User: The target is the cytotoxic translational repressor of a toxin-antitoxin stability system from Candidatus Kaiserbacteria.

Target sequence: MEWTFFFSQQAEKFLAHRHLPDTFAIEPVRRAIQKLMGEVVAVDLRKTSGKWVNCYRVRTGKVRVIFSINFERYHVLIEVVDNRGSVYR

Starting nanobody, numbered sequentially: QVQLVESGGGLVQAGGSLRLSCAASGSVSSSSFMGWYRQAPGKQRDFLAVINGGGAPYYADSVKGRFTISRDNAKNTAYLQMNSLKVEDTAVYYCAAIVLDASLKTYWGQGTQVTVSS

Backbone model:
């Protein structure tokens, strides 16, 4: 089975509105996944709870991404992309 | 090249227990998720459990509380302890090594049969 990245509507709209490429969100998530697999990676990674149960939050610089790994469907879903210090926060 | 070998399958009465083992060998890095899936005749392959490199597990709702995944990174081996087995647990059980770096691949074992009789 081939693994793929998917983006939520929120994530797509965030990137499009700010003219940011998909790699803006994918790069932090790749580093987070490396850490989850057991590699030594300097990234602020936390497991989320509540609404985002079974998700992870990764922070690097001002970027914050919430993502999930779907082991049934072989997808990495980027749920939320945010920029800490955004004027709309 | 990654090779995965499952063991511990067999015939067990309902209510019983089995422990599956999955030994990984070959050139793959020990950095991976290790998981267990199953496939009953005429059905799709179902996810059961996965454990990350740091030993944190995640379970499908259908097996939570009955199955426990663990790993021994020194032996490059994953385990699935299955308790309170039911007839509907009858399936071929597959070990998976899931590598989500640049390769984005799942490596599969050959499978081991588990049969739960009433």
């Amino acid at each position: 089975m081939e693994w793929t990245f998917f983006f939520s509507q929120q994530a797509e709209k965030f990137l499009a509105h700010r003219h940011l490429p998909d790699t803006f969100a994918i790069e932090p998530v790749r580093r987070a996944i490396q850490k989850l697999m057991g590699e030594v990676v300097a990234v602020d990674l936390r497991k989320t709870s509540g609404k985002w149960v079974n998700c992870y939050r990764v922070r690097t610089g001002k970027v914050r991404v919430i993502f999930s790994i779907n082991f049934e469907r072989y997808h990495v879903l980027i749920e939320v992309v945010d920029n800490r210090g955004s004027v709309y926060r | 090249q990654v090779q995965l070998v499952e063991s511990g399958g067999g015939l067990v009465q309902a209510g019983g227990s089995l422990r599956l083992s999955c030994a990984a060998s070959g050139s793959v890095s020990s950095s991976s998720f290790m998981g267990w899936y199953r496939q009953a005749p005429g059905k799709q392959r179902d996810f059961l459990a996965v454990i990350n490199g740091g030993g944190a597990p995640y379970y499908a709702d259908s097996v939570k509380g009955r199955f426990t995944i663990s790993r021994d990174n020194a032996k490059n081996t994953a385990y699935l302890q299955m308790n309170s087995l039911k007839v509907e647990d009858t399936a071929v059980y597959y070990c998976a090594a899931i590598v989500l770096d640049a390769s984005l691949k799942t490596y599969w074992g050959q499978g081991t049969q588990v049969t739960v009789s009433s």

Model: Nothing here is measured; every structure and outcome is a computed prediction.

User: The first trial swaps L to V at position 100 in the binder's CDR3, where leucine rests against the target's W3. Is this expected to enhance or reduce affinity?

Model: Expected to enhance it, so this becomes the parent sequence. Valine lies against the target's helix at R30, Q34 and M37, and hydrogen bonds rearrange elsewhere. The gain may reflect the loop settling there more than valine itself.

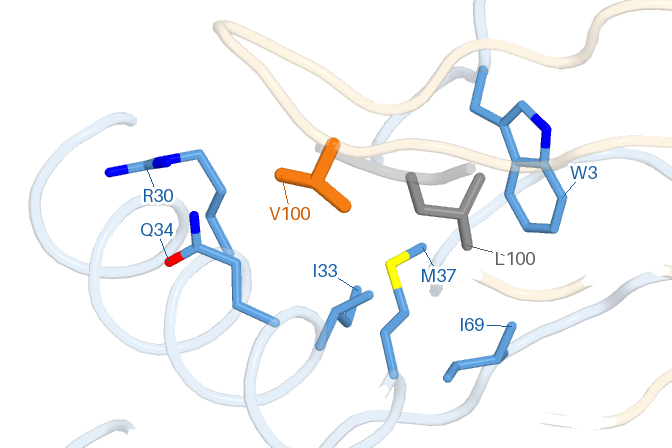
L to V at position 100 (old side chain gray, new orange), with target residues in blue, including W3, R30, Q34 and M37. In every panel, a dashed line is a polar contact in that particular model; some don't hold up in repeat predictions, and the text doesn't count them.

User: Next is I to F at position 98, whose isoleucine contacts the target's W3 and F71. Would you keep it or drop it?

Model: Drop it; predicted binding suffers badly. No reliable pose emerges, perhaps because a rigid ring cannot fit between those aromatics.

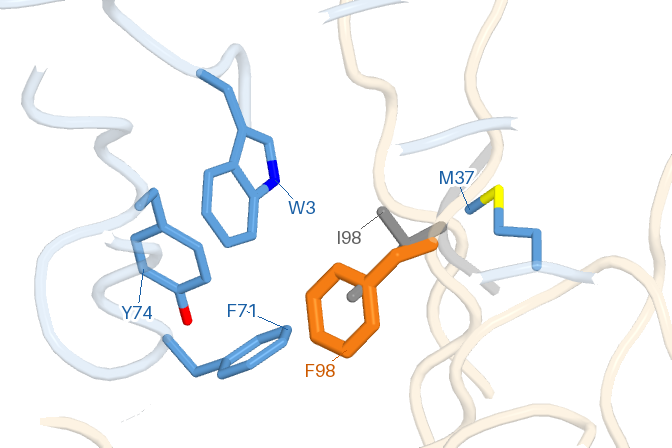
I to F at position 98, with target W3, M37, F71 and Y74.

User: Now S to K at position 31 and L to W at position 104. Serine sits by the target's E39; leucine touches its W3 and I33, with a backbone hydrogen bond to W3. Is this an improvement or a regression over the parent sequence?

Model: A large predicted regression, with no dependable pose. Tryptophan may overcrowd the leucine's site, but the swaps' effects cannot be separated.

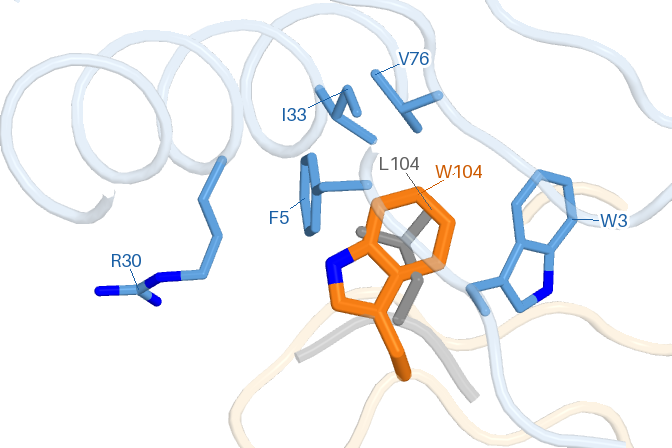
L to W at position 104, with target W3, F5 and I33.

User: Take Y to I at position 58 with K to V at position 105. Tyrosine contacts the target's F71, and lysine grazes its M1 and W3. Should affinity rise or fall?

Model: It is expected to rise, and both swaps enter the parent sequence. Isoleucine still meets F71, while valine brushes the target's M1, E2 and W3. These similar contacts don't explain the gain, and neither swap can be credited alone.

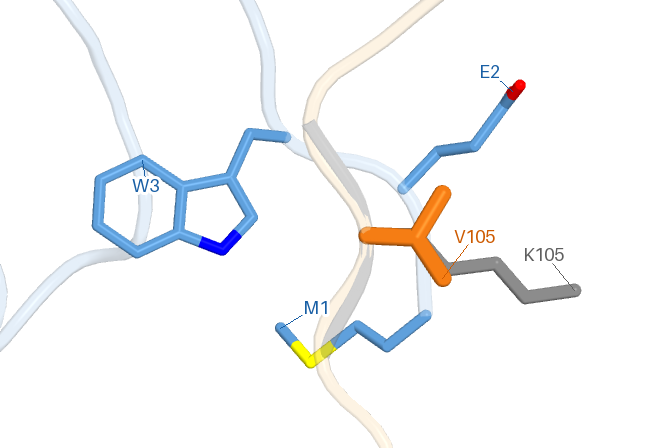
K to V at position 105, with target M1, E2 and W3.

User: D to G at position 101 replaces a residue whose backbone hydrogen-bonds to the target's R30. Keep or drop?

Model: Either way; predicted binding hardly shifts, so the parent sequence stands. Glycine only skims R30, suggesting that bond is dispensable.

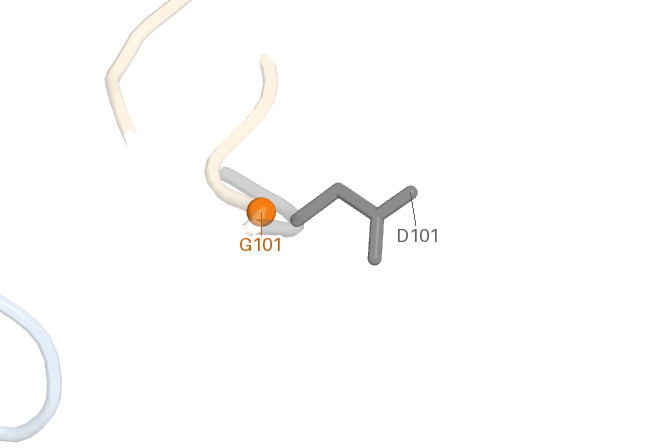
D to G at position 101.

User: In CDR2, consider N to Y at position 52 and G to F at position 53. Asparagine touches the target's M37 and hydrogen-bonds to its L36 backbone; glycine has a backbone bond with M37. Improvement or regression?

Model: A severe predicted regression. The rings rest on the target's L36 and G38, but both hydrogen bonds vanish, and binder W108 leaves target M1. The added packing probably cannot repay those losses, though either swap could be responsible.

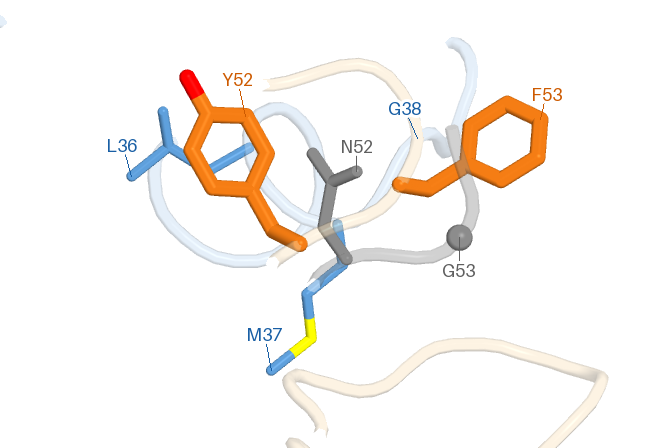
N to Y at position 52 and G to F at position 53, with target L36, M37 and G38.

User: Next come F to V at position 33 and V to F at position 50. Both original residues contact the target's F71, and the phenylalanine also covers its L36 and M37. Enhancing or reducing?

Model: Expected to be strongly reducing, with no trustworthy pose. Moving the ring may leave a hollow at one site and crowd the other.

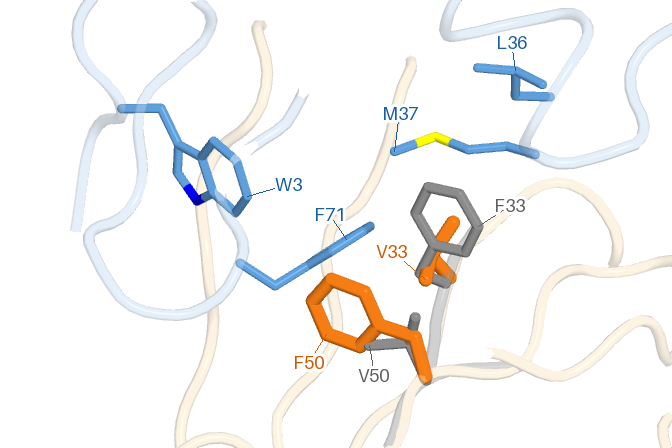
F to V at position 33 and V to F at position 50, overlaid on the parent's pose with target L36, M37 and F71.

User: Would you keep S to G at position 31? Serine only brushes the target's M37, G38 and E39.

Model: Either way; predicted binding is about level, and the parent sequence stays. Glycine still grazes M37 and E39, so serine's side chain seems to add little.

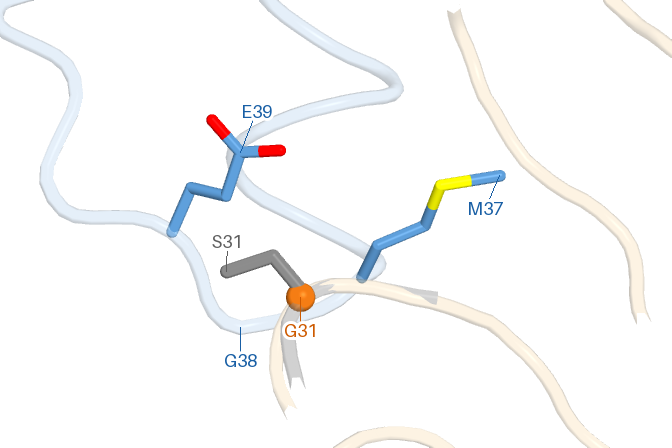
S to G at position 31, with target M37, G38 and E39.

User: S to D at position 32 alters a residue bonded backbone to backbone with the target's M37. Better or worse than the parent sequence?

Model: Far worse in the prediction, which finds no convincing pose. A charge may be costly beside this hydrophobic patch, or aspartate may distort CDR1.

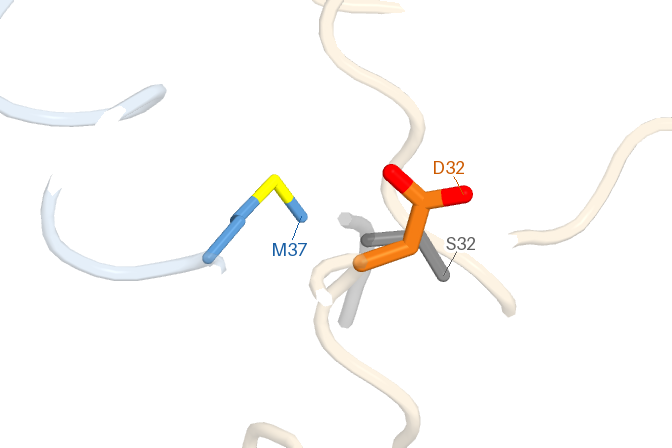
S to D at position 32, with target M37.

User: What is expected of affinity with V to G at position 50, where valine presses on the target's F71?

Model: A steep reduction. The pose shifts, leaving glycine faintly touching the target's Y74. Binder F33, Y37 and V100 lose their packing against target L36, F71 and M37, respectively. Valine apparently helps seat the whole interface.

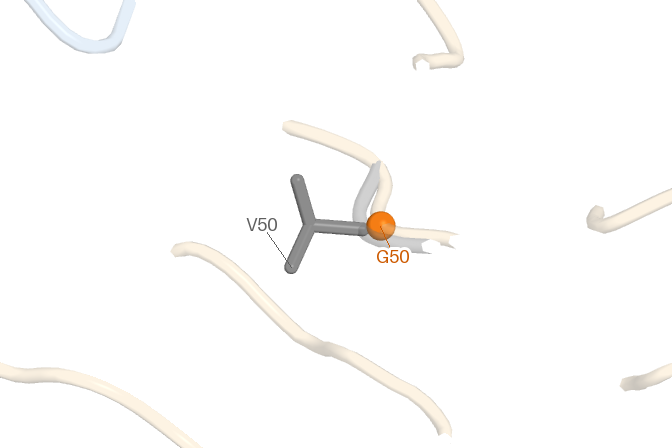
V to G at position 50, with the parent binder overlaid on the variant's pose.

User: Keep or drop S to N at position 30, where serine just reaches the target's M37?

Model: Either way; predicted binding barely moves, so the parent sequence remains. Asparagine's contact with M37 is equally faint, as fits a peripheral position.

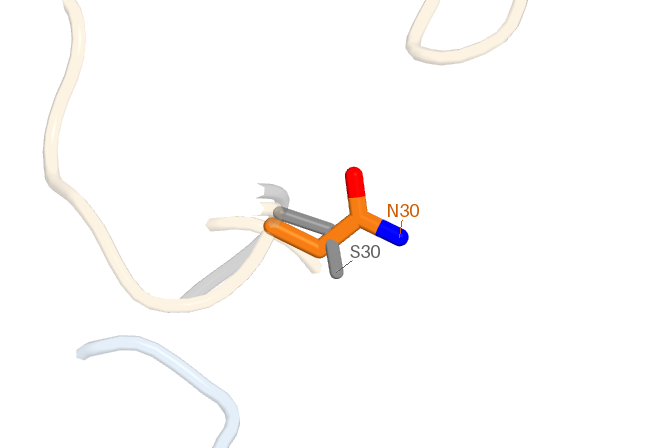
S to N at position 30.

User: Now L to I at position 104, the leucine against the target's W3 and I33. Improvement or regression?

Model: Neither; it is predicted to perform on par and isn't adopted. Isoleucine keeps the backbone bond and packing with W3, trading the target's I33 for its F5. Similar hydrophobic bulk seems sufficient.

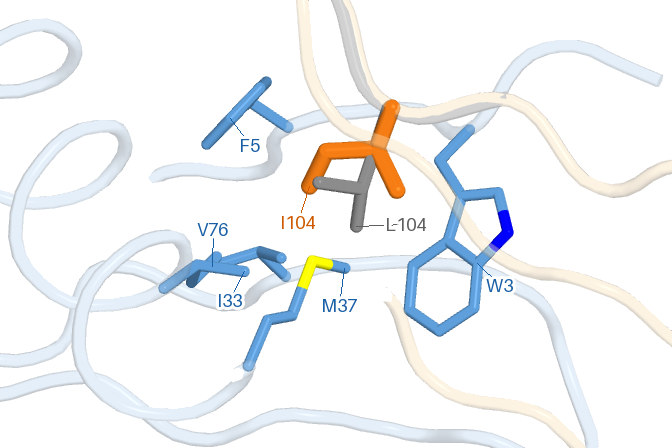
L to I at position 104, with target W3, F5 and I33.

User: With I to P at position 98, where isoleucine now contacts the target's W3, M37 and F71, should affinity rise or fall?

Model: It is expected to fall sharply. The binder adopts a different pose, with proline against M37 alone. Proline probably cannot span the aromatics and may bend the base of CDR3.

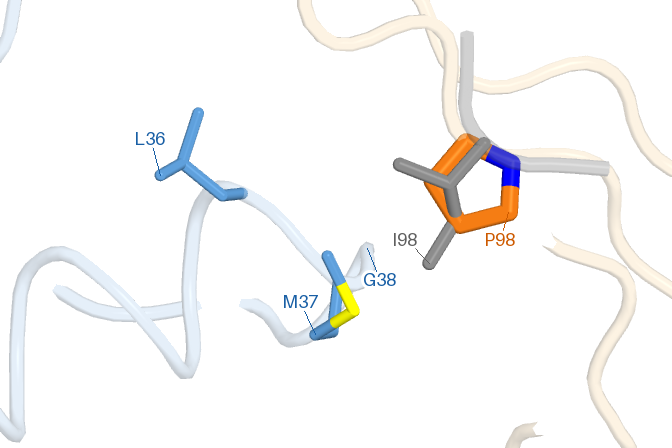
I to P at position 98, with the parent binder overlaid on the variant's pose and target L36, M37 and G38.

User: Would you keep L to T at position 104, again replacing the leucine on the target's W3 and I33?

Model: Drop it; predicted binding suffers greatly, and no pose is credible. Threonine branches like the tolerated isoleucine but is smaller and polar, suggesting this site needs hydrophobic bulk.

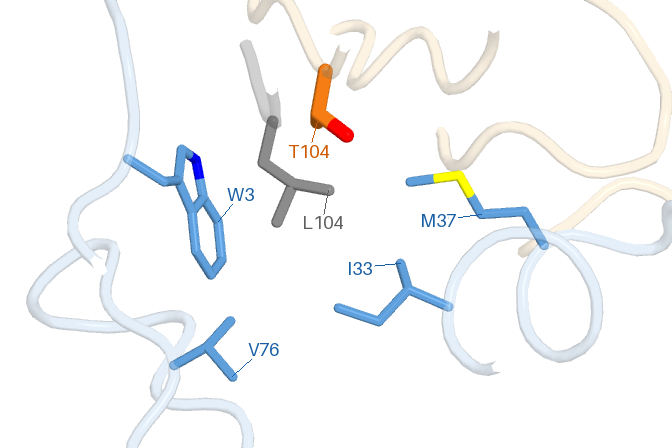
L to T at position 104, overlaid on the parent's pose with target W3, I33, M37 and V76.

User: Is S to Y at position 31, the serine skimming the target's M37, G38 and E39, an improvement or a regression?

Model: Neither; it is modelled on par, leaving the parent sequence unchanged. Tyrosine lies against G38 and E39, but packing at this edge seems to earn little.

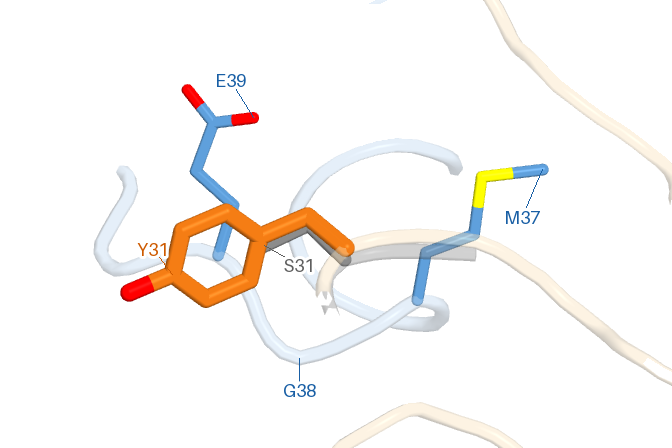
S to Y at position 31, with target M37, G38 and E39.

User: And S to N at position 31, replacing that same lightly touching serine: enhancing or reducing?

Model: Expected to be neither, so serine stays. Asparagine rests on the target's E39. Tolerance here makes tryptophan the likelier culprit in the earlier lysine and tryptophan pair, though lysine alone is untested.

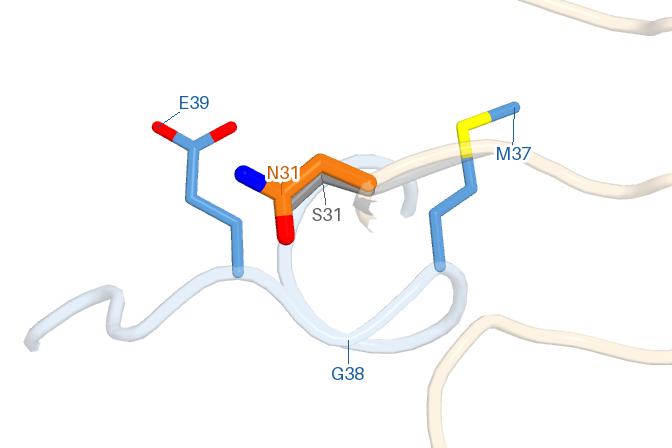
S to N at position 31, with target M37, G38 and E39.

User: Take G to W at position 53 with A to S at position 102. Glycine has a backbone bond with the target's M37, and alanine grazes its R30. Keep or drop?

Model: Either way; predicted binding is similar, and neither is carried forward. Both contacts persist, and binder S31 gains a hydrogen bond to target E39. Position 53 can apparently hold a ring, casting suspicion on tyrosine 52 in the earlier CDR2 pair.

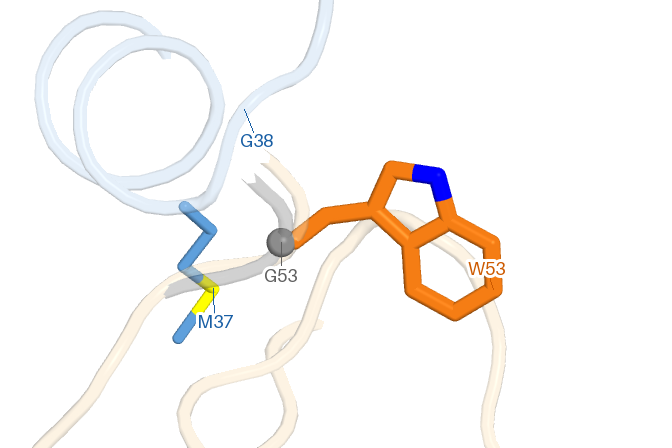
G to W at position 53, with target M37 and G38.

User: V to L at position 100 restores the starting residue where valine contacts the target's R30, Q34 and M37. Improvement or regression?

Model: A predicted improvement, giving a new parent sequence. Leucine keeps those contacts and adds the target's I33. Originally it touched W3 instead, so its value seems to depend on the loop's placement, perhaps influenced by the swaps at 58 and 105.

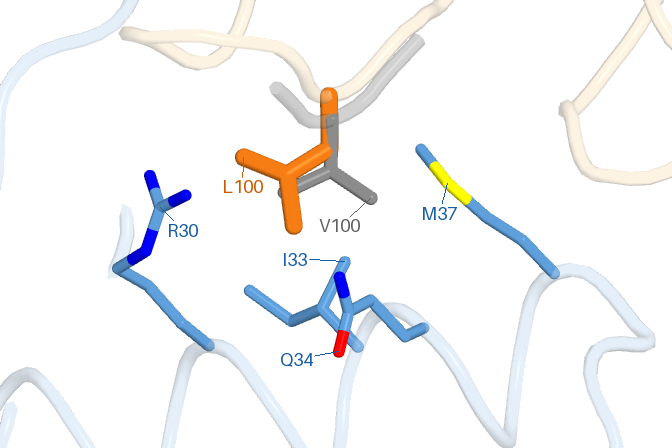
V to L at position 100, with target R30, I33, Q34 and M37.

User: Consider S to F at position 30 with V to W at position 50. Serine grazes the target's M37, and valine contacts its F71. Enhancing or reducing?

Model: Expected to be greatly reducing, with no reliable pose. Crowding at F71 would fit the other aromatic tried at 50, but both came with a second swap.

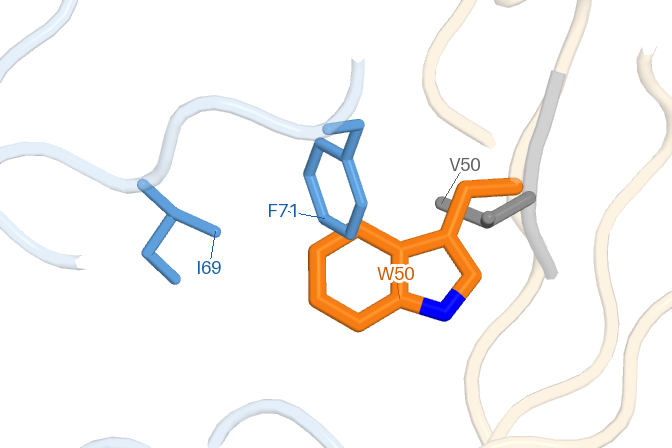
V to W at position 50, overlaid on the parent's pose with target I69 and F71.

User: Which design is best overall?

Model: The one with leucine restored, which differs from the start only by Y to I at position 58 and K to V at position 105. It is predicted to bind far better, with a confidently modelled interface.

Its sequence: QVQLVESGGGLVQAGGSLRLSCAASGSVSSSSFMGWYRQAPGKQRDFLAVINGGGAPIYADSVKGRFTISRDNAKNTAYLQMNSLKVEDTAVYYCAAIVLDASLVTYWGQGTQVTVSS

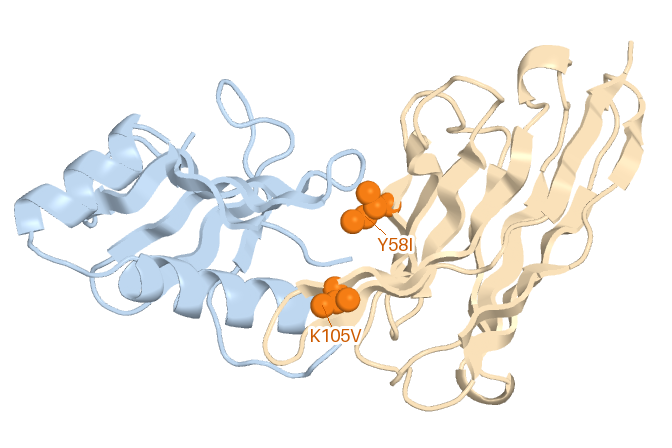
The final complex, with the target pale blue, the binder pale orange and side chains differing from the start as orange spheres.

User: What does this target want from a binder?

Model: The predictions favor close hydrophobic packing over the target's W3, I33, L36, M37 and F71. Binder F33, Y37, F47, V50, I58 and I98 surround F71, while L100 lies along the helix and L104 meets W3. Medium aliphatic side chains fare best: valine at 50, isoleucine at 98, leucine at 100, and leucine or isoleucine at 104.

They also favor keeping the hydrogen bonds from binder S32, N52 and G53 to the target's L36 and M37 backbone, and from L104 to its W3. Binder positions 30, 31, 53, 101 and 102 accept some variation without predicted gain.

Avoid glycine at 50, phenylalanine or proline at 98, threonine at 104 and aspartate at 32. Aromatics at 50, 52 and 104 and valine at 33 also look risky, though that evidence comes only from paired swaps.